Biochemist: The target is a DUF2732 family protein from Hyphomicrobiales, possibly just one domain of it: MSGQVIAFPAAHLRAQIVDAARMLSETHGEAANTAYRTLMRTMADRLIAMGLSQGEMRQQILEFQGAVQLEMMAQCEREQA

The starting antibody Fv, numbered sequentially along each chain, is: VH: QVQLVQSGAEVKKPGSSVKVSCKASGGPFLLQLISWVRQAPGQGLEWMGWIFSYDGETNYAQKFQGRVIITADESSNTAYMELNSLKSEDTAVYYCAKAIVLSADGSPNTITFIPLIWGQGTMVTVSS VL: DIVLTQTPLSLPVSLGDQASISCRSSQSVLNSKGNIRFHWYLQKPGQSPKLLIYKVSERLSGVPDRFSGSGSGTDFTLKISRVEAEDLGVYFCSQGDHTDRITFGAGTKLELK

Predicted starting complex, target first:
């Protein structure tokens, strides 16, 4: 029960990033936006409840979104092969 | 993929203001980091500021502090940049860009801020 | 502010040539873990900038492997091993993070001789 700094370890979240990227690539319109916005809002609320500051939560959410965005682009390029 | 669509070209008089819109469409609408960058004719790129749309936090380049107001409406996935007290030197193409944040190992001291998805640009001409 | 100085400002080439573009920062953009705050963009005529290389050397998905980035400290280089017509335009180096200012180099115009 240590007071470790909470960060996004890349390997731990990889499956979630890949799954989110796939979902967003396959789902269109407002339904996709609502689902992803809900996921991000839930994640932000969880991080705050775990004790992160607003700034720490913001960094974690933005890093996850960046990873998802890059994965969507990589998935798109793989589909062209 | 997200596309950023900006409002149309504007012609303004010195001393007036301009408000450019930037709407995200065609992809996920997330907690967004939207940056504004301008490019005067024949010149390089000049960063103006950013907004984190989730909580409305902004950061402005010192050059524009006091003249620029960046806002966002998360429900409509639209960001706005307002530049006041226009001068002829403000004639430029104004871009919005969705930025991402990456780190080398997840540590805060290794992060980088990268404008990634760019709007088409909005020409603002300031002439007397 | 960190100033990025690009050289050359104009780089005339023939198709198939190797091209090399330098960018020097007025201060180190290294953090304790490497050179992750440095990026390259291409702007073709009439278009918005497009990211090519991020974190010094990482190609964005879809960017051909003829593009490579390298450097450390204050000195960074973009190389194109065989220039193609679609590579013509203005290249900008860039640095910054979400808590700091973003700055760009003045640009290098890659153009046909």

Structural biologist: All structures and binding outcomes here are computed predictions, not measurements from an assay.

Biochemist: The first mutant is heavy F52D, in CDR-H2, where the phenylalanine rests against target R58 and L62. What does an aspartate do there?

Structural biologist: It is strongly disfavored by the calculation, and no reliable binding arrangement emerges. An acid might seem a good partner for R58, but the likely problem is putting a short, charged side chain beside the nonpolar L62. The starting design remains the current lead.

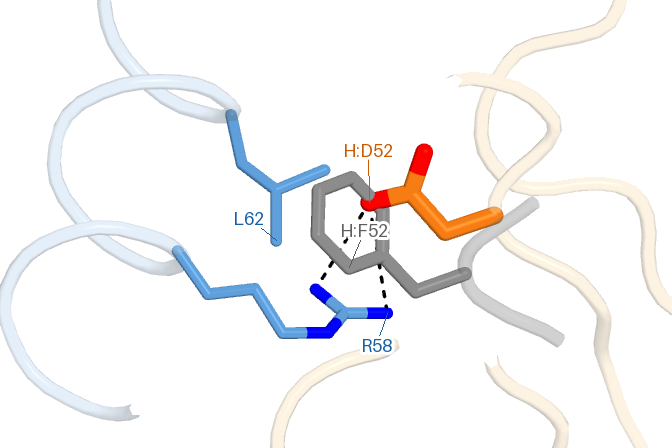
Heavy F52D beside target R58 and L62, with the old side chain gray, the new one orange and target residues blue. These views use one predicted model apiece and draw its polar contacts as dashes; the text goes by what most predictions agree on, which may be fewer bonds.

Biochemist: What about heavy I117Y? That CDR-H3 isoleucine only grazes target Q69.

Structural biologist: It is predicted to be deleterious, so I117 stays. The tyrosine hydrogen-bonds to Q69, and the backbone of light G62 gains a hydrogen bond to target E77. Those gains don't explain the result, though the bulky ring may be awkward to accommodate.

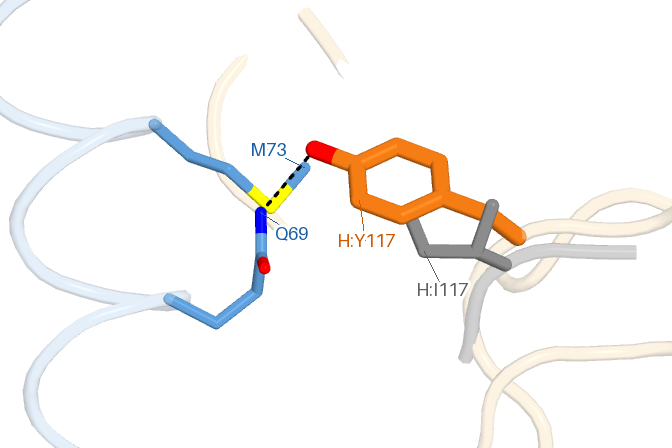
Heavy I117Y with target Q69 and M73.

Biochemist: Heavy S103, also in CDR-H3, makes glancing contact with target E63. How does S103N fare?

Structural biologist: The prediction is neutral, and the substitution is left behind. Asparagine lies more fully against E63, and heavy L30 picks up target R37, but the added contact brings no apparent advantage.

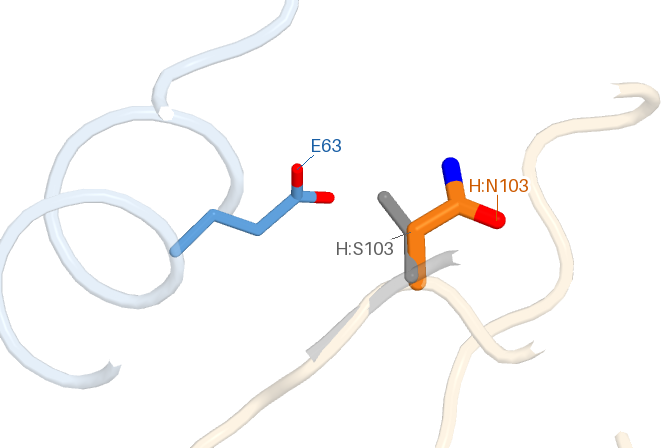
Heavy S103N near target E63.

Biochemist: And heavy A99T, at a CDR-H3 alanine with no persistent target contact?

Structural biologist: This mutant is favored by the calculation and becomes the current lead. Threonine makes no persistent contact either, so any effect is presumably indirect. Its branched side chain might steady the loop leading into heavy I100, V101 and L102, which do meet the target.

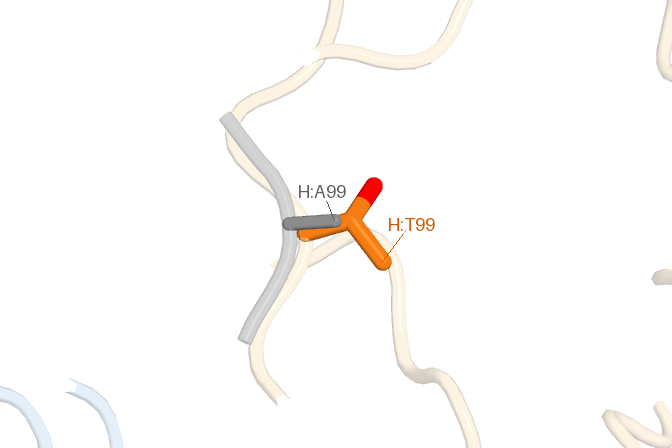
Heavy A99T, with no target residue close enough to draw.

Biochemist: Take heavy F52M, I100V and D105G together. In the current lead, F52 contacts target R58 and L62, I100 contacts target G66 and L70, and D105 in CDR-H3 has no regular partner on the target.

Structural biologist: The set is predicted to be neutral and isn't kept. The antibody shifts, with M52 retaining R58 and L62, V100 meeting G66 and Q69, and G105 making no lasting contact. Heavy L102 gains target G66 and heavy I111 gains E63, while heavy L31 loses M40 and heavy S103 loses a hydrogen bond to E63. Gains and losses may cancel, but position 52 seems able to do without a ring, at least in this combination.

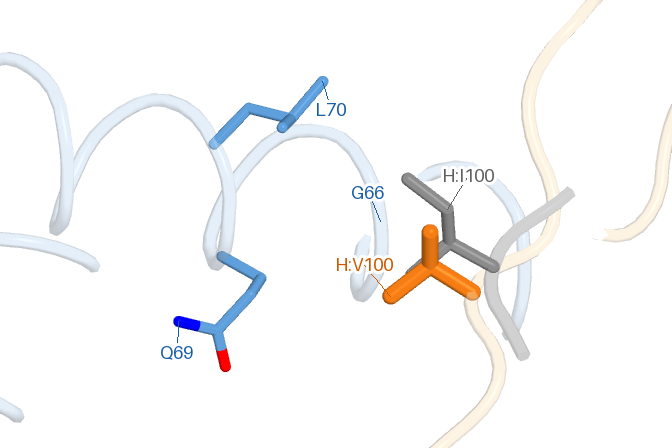
Heavy I100V with target G66, Q69 and L70.

Biochemist: So heavy S103 hydrogen-bonds to target E63 in the current lead. What happens with S103G?

Structural biologist: The calculation finds essentially no difference, and serine stays. Glycine only skims E63, while heavy L102 gains target G66 and the backbone of heavy S107 bonds to target Q59. With asparagine also tolerated, the serine's hydrogen bond looks dispensable.

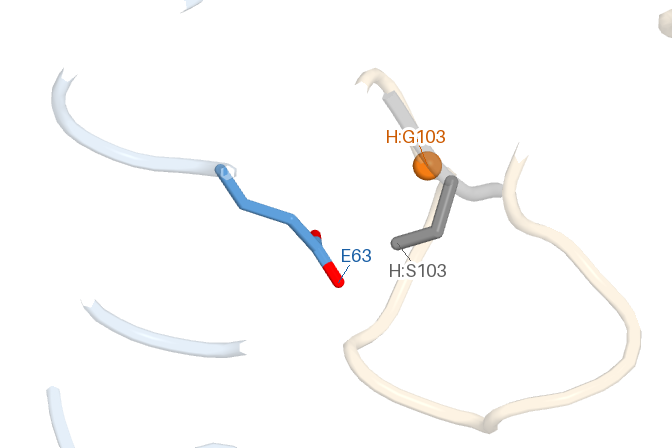
Heavy S103G near target E63.

Biochemist: The next mutant combines heavy I34A in CDR-H1, heavy F52K and light T99N in CDR-L3. Of the old residues, only F52 consistently touches the target, at R58 and L62.

Structural biologist: Together they are predicted to be beneficial, and all three pass into the current lead. K52 brushes L62, while A34 and N99 have no sustained contact. The binding position moves: heavy L30 gains target Y36 and heavy Q32 gains Q65, while heavy L31 gives up M40, I61 and a backbone hydrogen bond to Q65. The reseating of CDR-H1 may help, but no single substitution can take the credit. Unlike aspartate, lysine has a long hydrocarbon stem, which could explain why it is acceptable near L62.

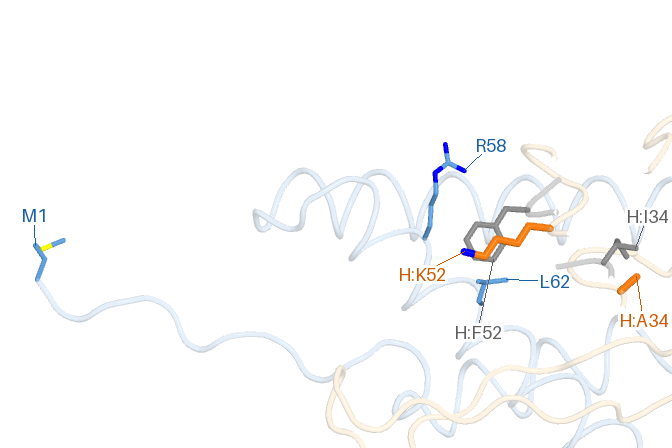
Heavy F52K and I34A, shown with target M1, R58 and L62.

Biochemist: Light I36, in CDR-L1, has no stable contact with the target. What does I36E do?

Structural biologist: It comes out neutral in the prediction and is not adopted. The glutamate finds no target partner, which probably explains why the charge is tolerated. Elsewhere, heavy F29 gains contact with target Y36.

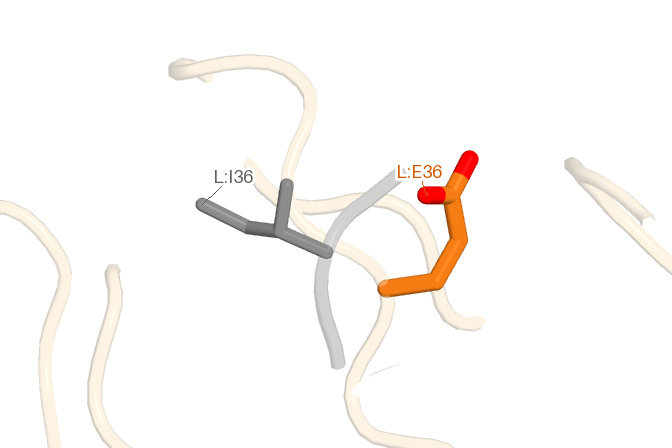
Light I36E, with no target residue within drawing range.

Biochemist: Heavy I100 now lies against target G66, Q69 and L70. How does its isomer compare, in I100L?

Structural biologist: Leucine is disfavored by the calculation, so isoleucine remains. It keeps Q69 and L70 but loses G66. Glycine leaves a shallow hollow on a helix, and a side chain branching close to its own backbone may fill that better. The earlier valine branches that way and also reaches G66, although it comes with other substitutions.

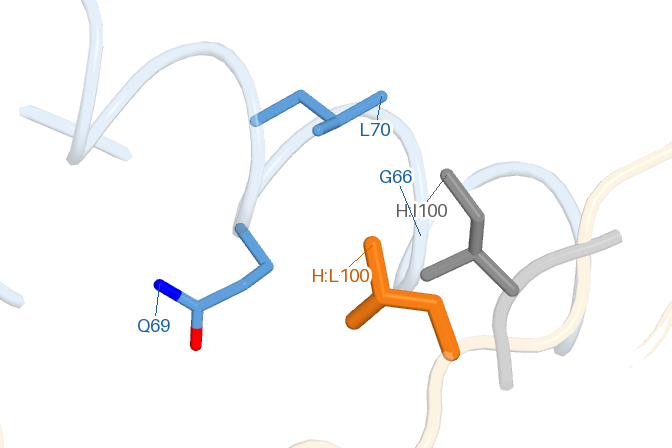
Heavy I100L with target G66, Q69 and L70.

Biochemist: What about heavy L33V? This CDR-H1 leucine doesn't hold any contact with the target.

Structural biologist: The predicted effect is beneficial, making this mutant the current lead. Valine makes light contact with target L62. That is little to explain the gain, but the smaller side chain may let the loop settle more comfortably beside that nonpolar patch.

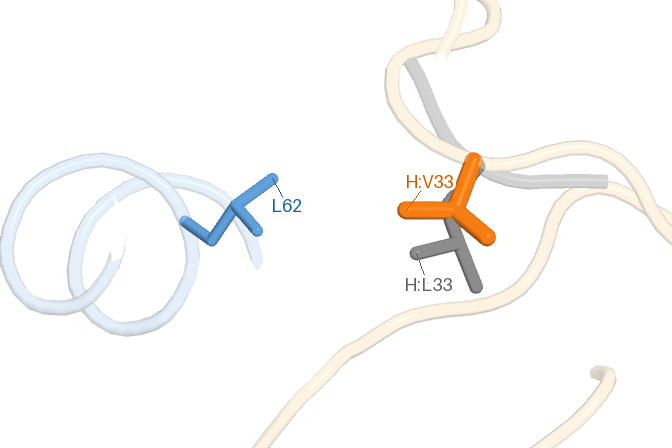
Heavy L33V near target L62.

Biochemist: Heavy D55, in CDR-H2, forms a salt bridge with target R58. What comes of D55G?

Structural biologist: The calculation neither favors nor disfavors it, and D55 is retained. The salt bridge disappears with nothing in its place. Exposed charge pairs often contribute little because water competes for both partners, which may be the case here.

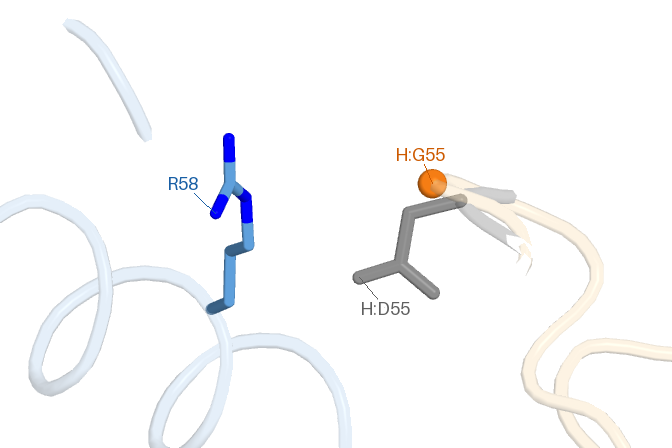
Heavy D55G with target R58.

Biochemist: And heavy P28F, where the CDR-H1 proline touches target L24?

Structural biologist: It is predicted to be neutral, leaving the current lead as it is. The ring keeps L24 and extends to target Y36 and M72. The wider nonpolar contact may be offset by losing proline's restraint on the loop.

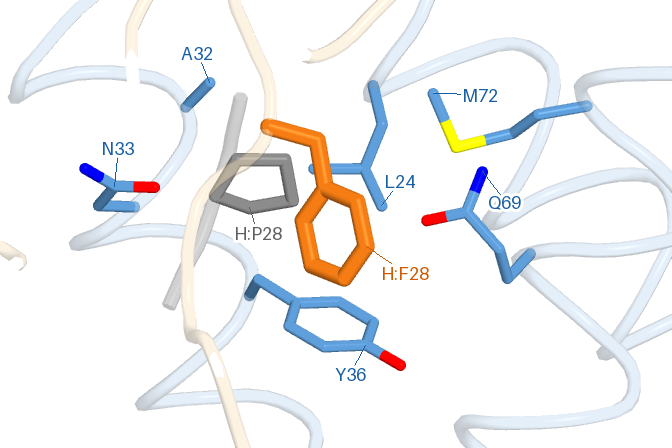
Heavy P28F among target L24, A32, N33, Y36, Q69 and M72.

Biochemist: Consider heavy D55S, L102F and I111Y together. D55 pairs with target R58, and in CDR-H3, L102 covers target G66 and L70 while I111 meets Q59.

Structural biologist: No real change is predicted, and none is carried forward. S55 loses the salt bridge, and both aromatic rings keep their predecessors' partners. Heavy P28 gains target N33 and heavy L116 gains L70, while heavy I100 loses Q69. There seems to be room for larger side chains at 102 and 111, without a net reward in this set.

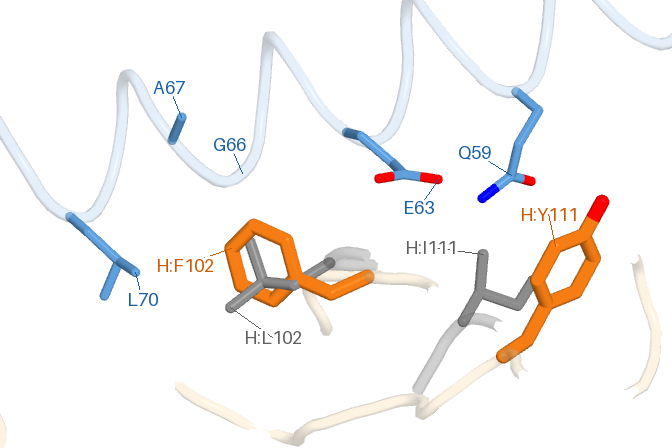
Heavy L102F and I111Y with target Q59, E63, G66, A67 and L70.

Biochemist: Heavy Y54, in CDR-H2, sits against target R58 and L62. How does Y54L turn out?

Structural biologist: Neutral, according to the calculation, so tyrosine stays. Leucine holds neither contact, suggesting that the ring adds little or that other residues around L62 cover for it.

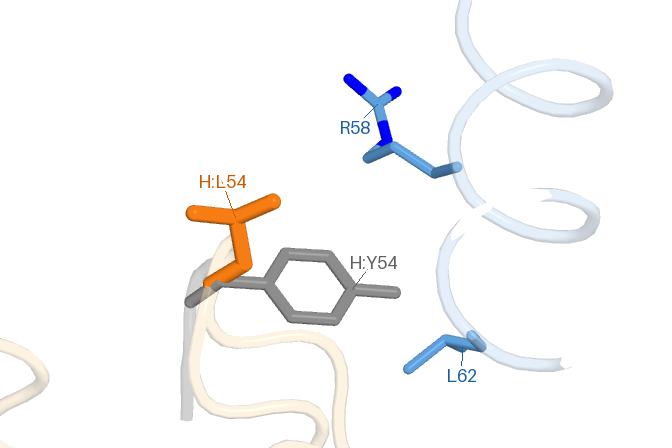
Heavy Y54L with target R58 and L62.

Biochemist: What about heavy P28I, L102M and P108E? P28 contacts target L24, L102 contacts G66 and L70, and P108 in CDR-H3 just reaches target V5.

Structural biologist: This combination is predicted to be neutral and is set aside. I28 adds target Y36 to L24, M102 keeps only L70, and E108 has no lasting contact. Light S61 also loses target E77. Again, a broader contact at 28 comes with no overall gain, though losses elsewhere could mask one.

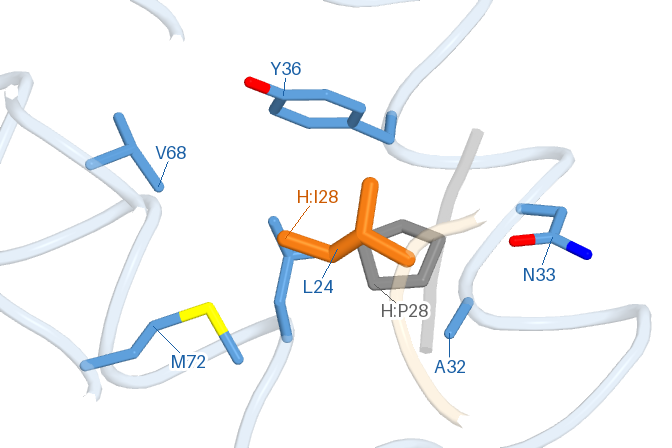
Heavy P28I among target L24, A32, N33, Y36, V68 and M72.

Biochemist: Which design is best overall?

Structural biologist: The one carrying heavy L33V, I34A, F52K and A99T with light T99N. The calculation strongly favors it over the start, with moderate confidence in its interface.

Its sequence is: VH: QVQLVQSGAEVKKPGSSVKVSCKASGGPFLLQVASWVRQAPGQGLEWMGWIKSYDGETNYAQKFQGRVIITADESSNTAYMELNSLKSEDTAVYYCAKTIVLSADGSPNTITFIPLIWGQGTMVTVSS VL: DIVLTQTPLSLPVSLGDQASISCRSSQSVLNSKGNIRFHWYLQKPGQSPKLLIYKVSERLSGVPDRFSGSGSGTDFTLKISRVEAEDLGVYFCSQGDHNDRITFGAGTKLELK

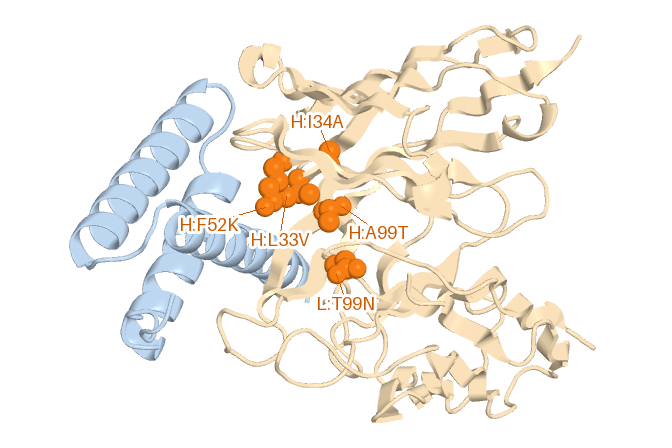
The final complex, with the target pale blue, the antibody pale orange and side chains that differ from the start as orange spheres.

Biochemist: So what does this target want from a binder?

Structural biologist: The predictions favor nonpolar cover along the target helix running through L62, G66, Q69, L70 and M73. Heavy V101 meets L62, I100 and L102 cover G66 and L70, I117 meets Q69, and L116 meets M73. Light Y54, L60 and S61 extend that cover from L70 to E77. Polar support comes from heavy K98 bonding to target Q69 and the heavy F29 backbone bonding to target N33, though many of these positions go untested.

The most shape-sensitive contact appears to be heavy 100, where isoleucine is preferred to leucine. Heavy 52 seems to need a long or nonpolar side chain, and hydrophobic alternatives appear tolerated at heavy 28, 102 and 111. Valine at heavy 33 and threonine at heavy 99 are favored despite little or no direct contact. The predictions argue against aspartate at heavy 52 and tyrosine at heavy 117, and give little reason to pursue salt bridges to target R58, hydrogen bonds to target E63 or extra contact for its own sake.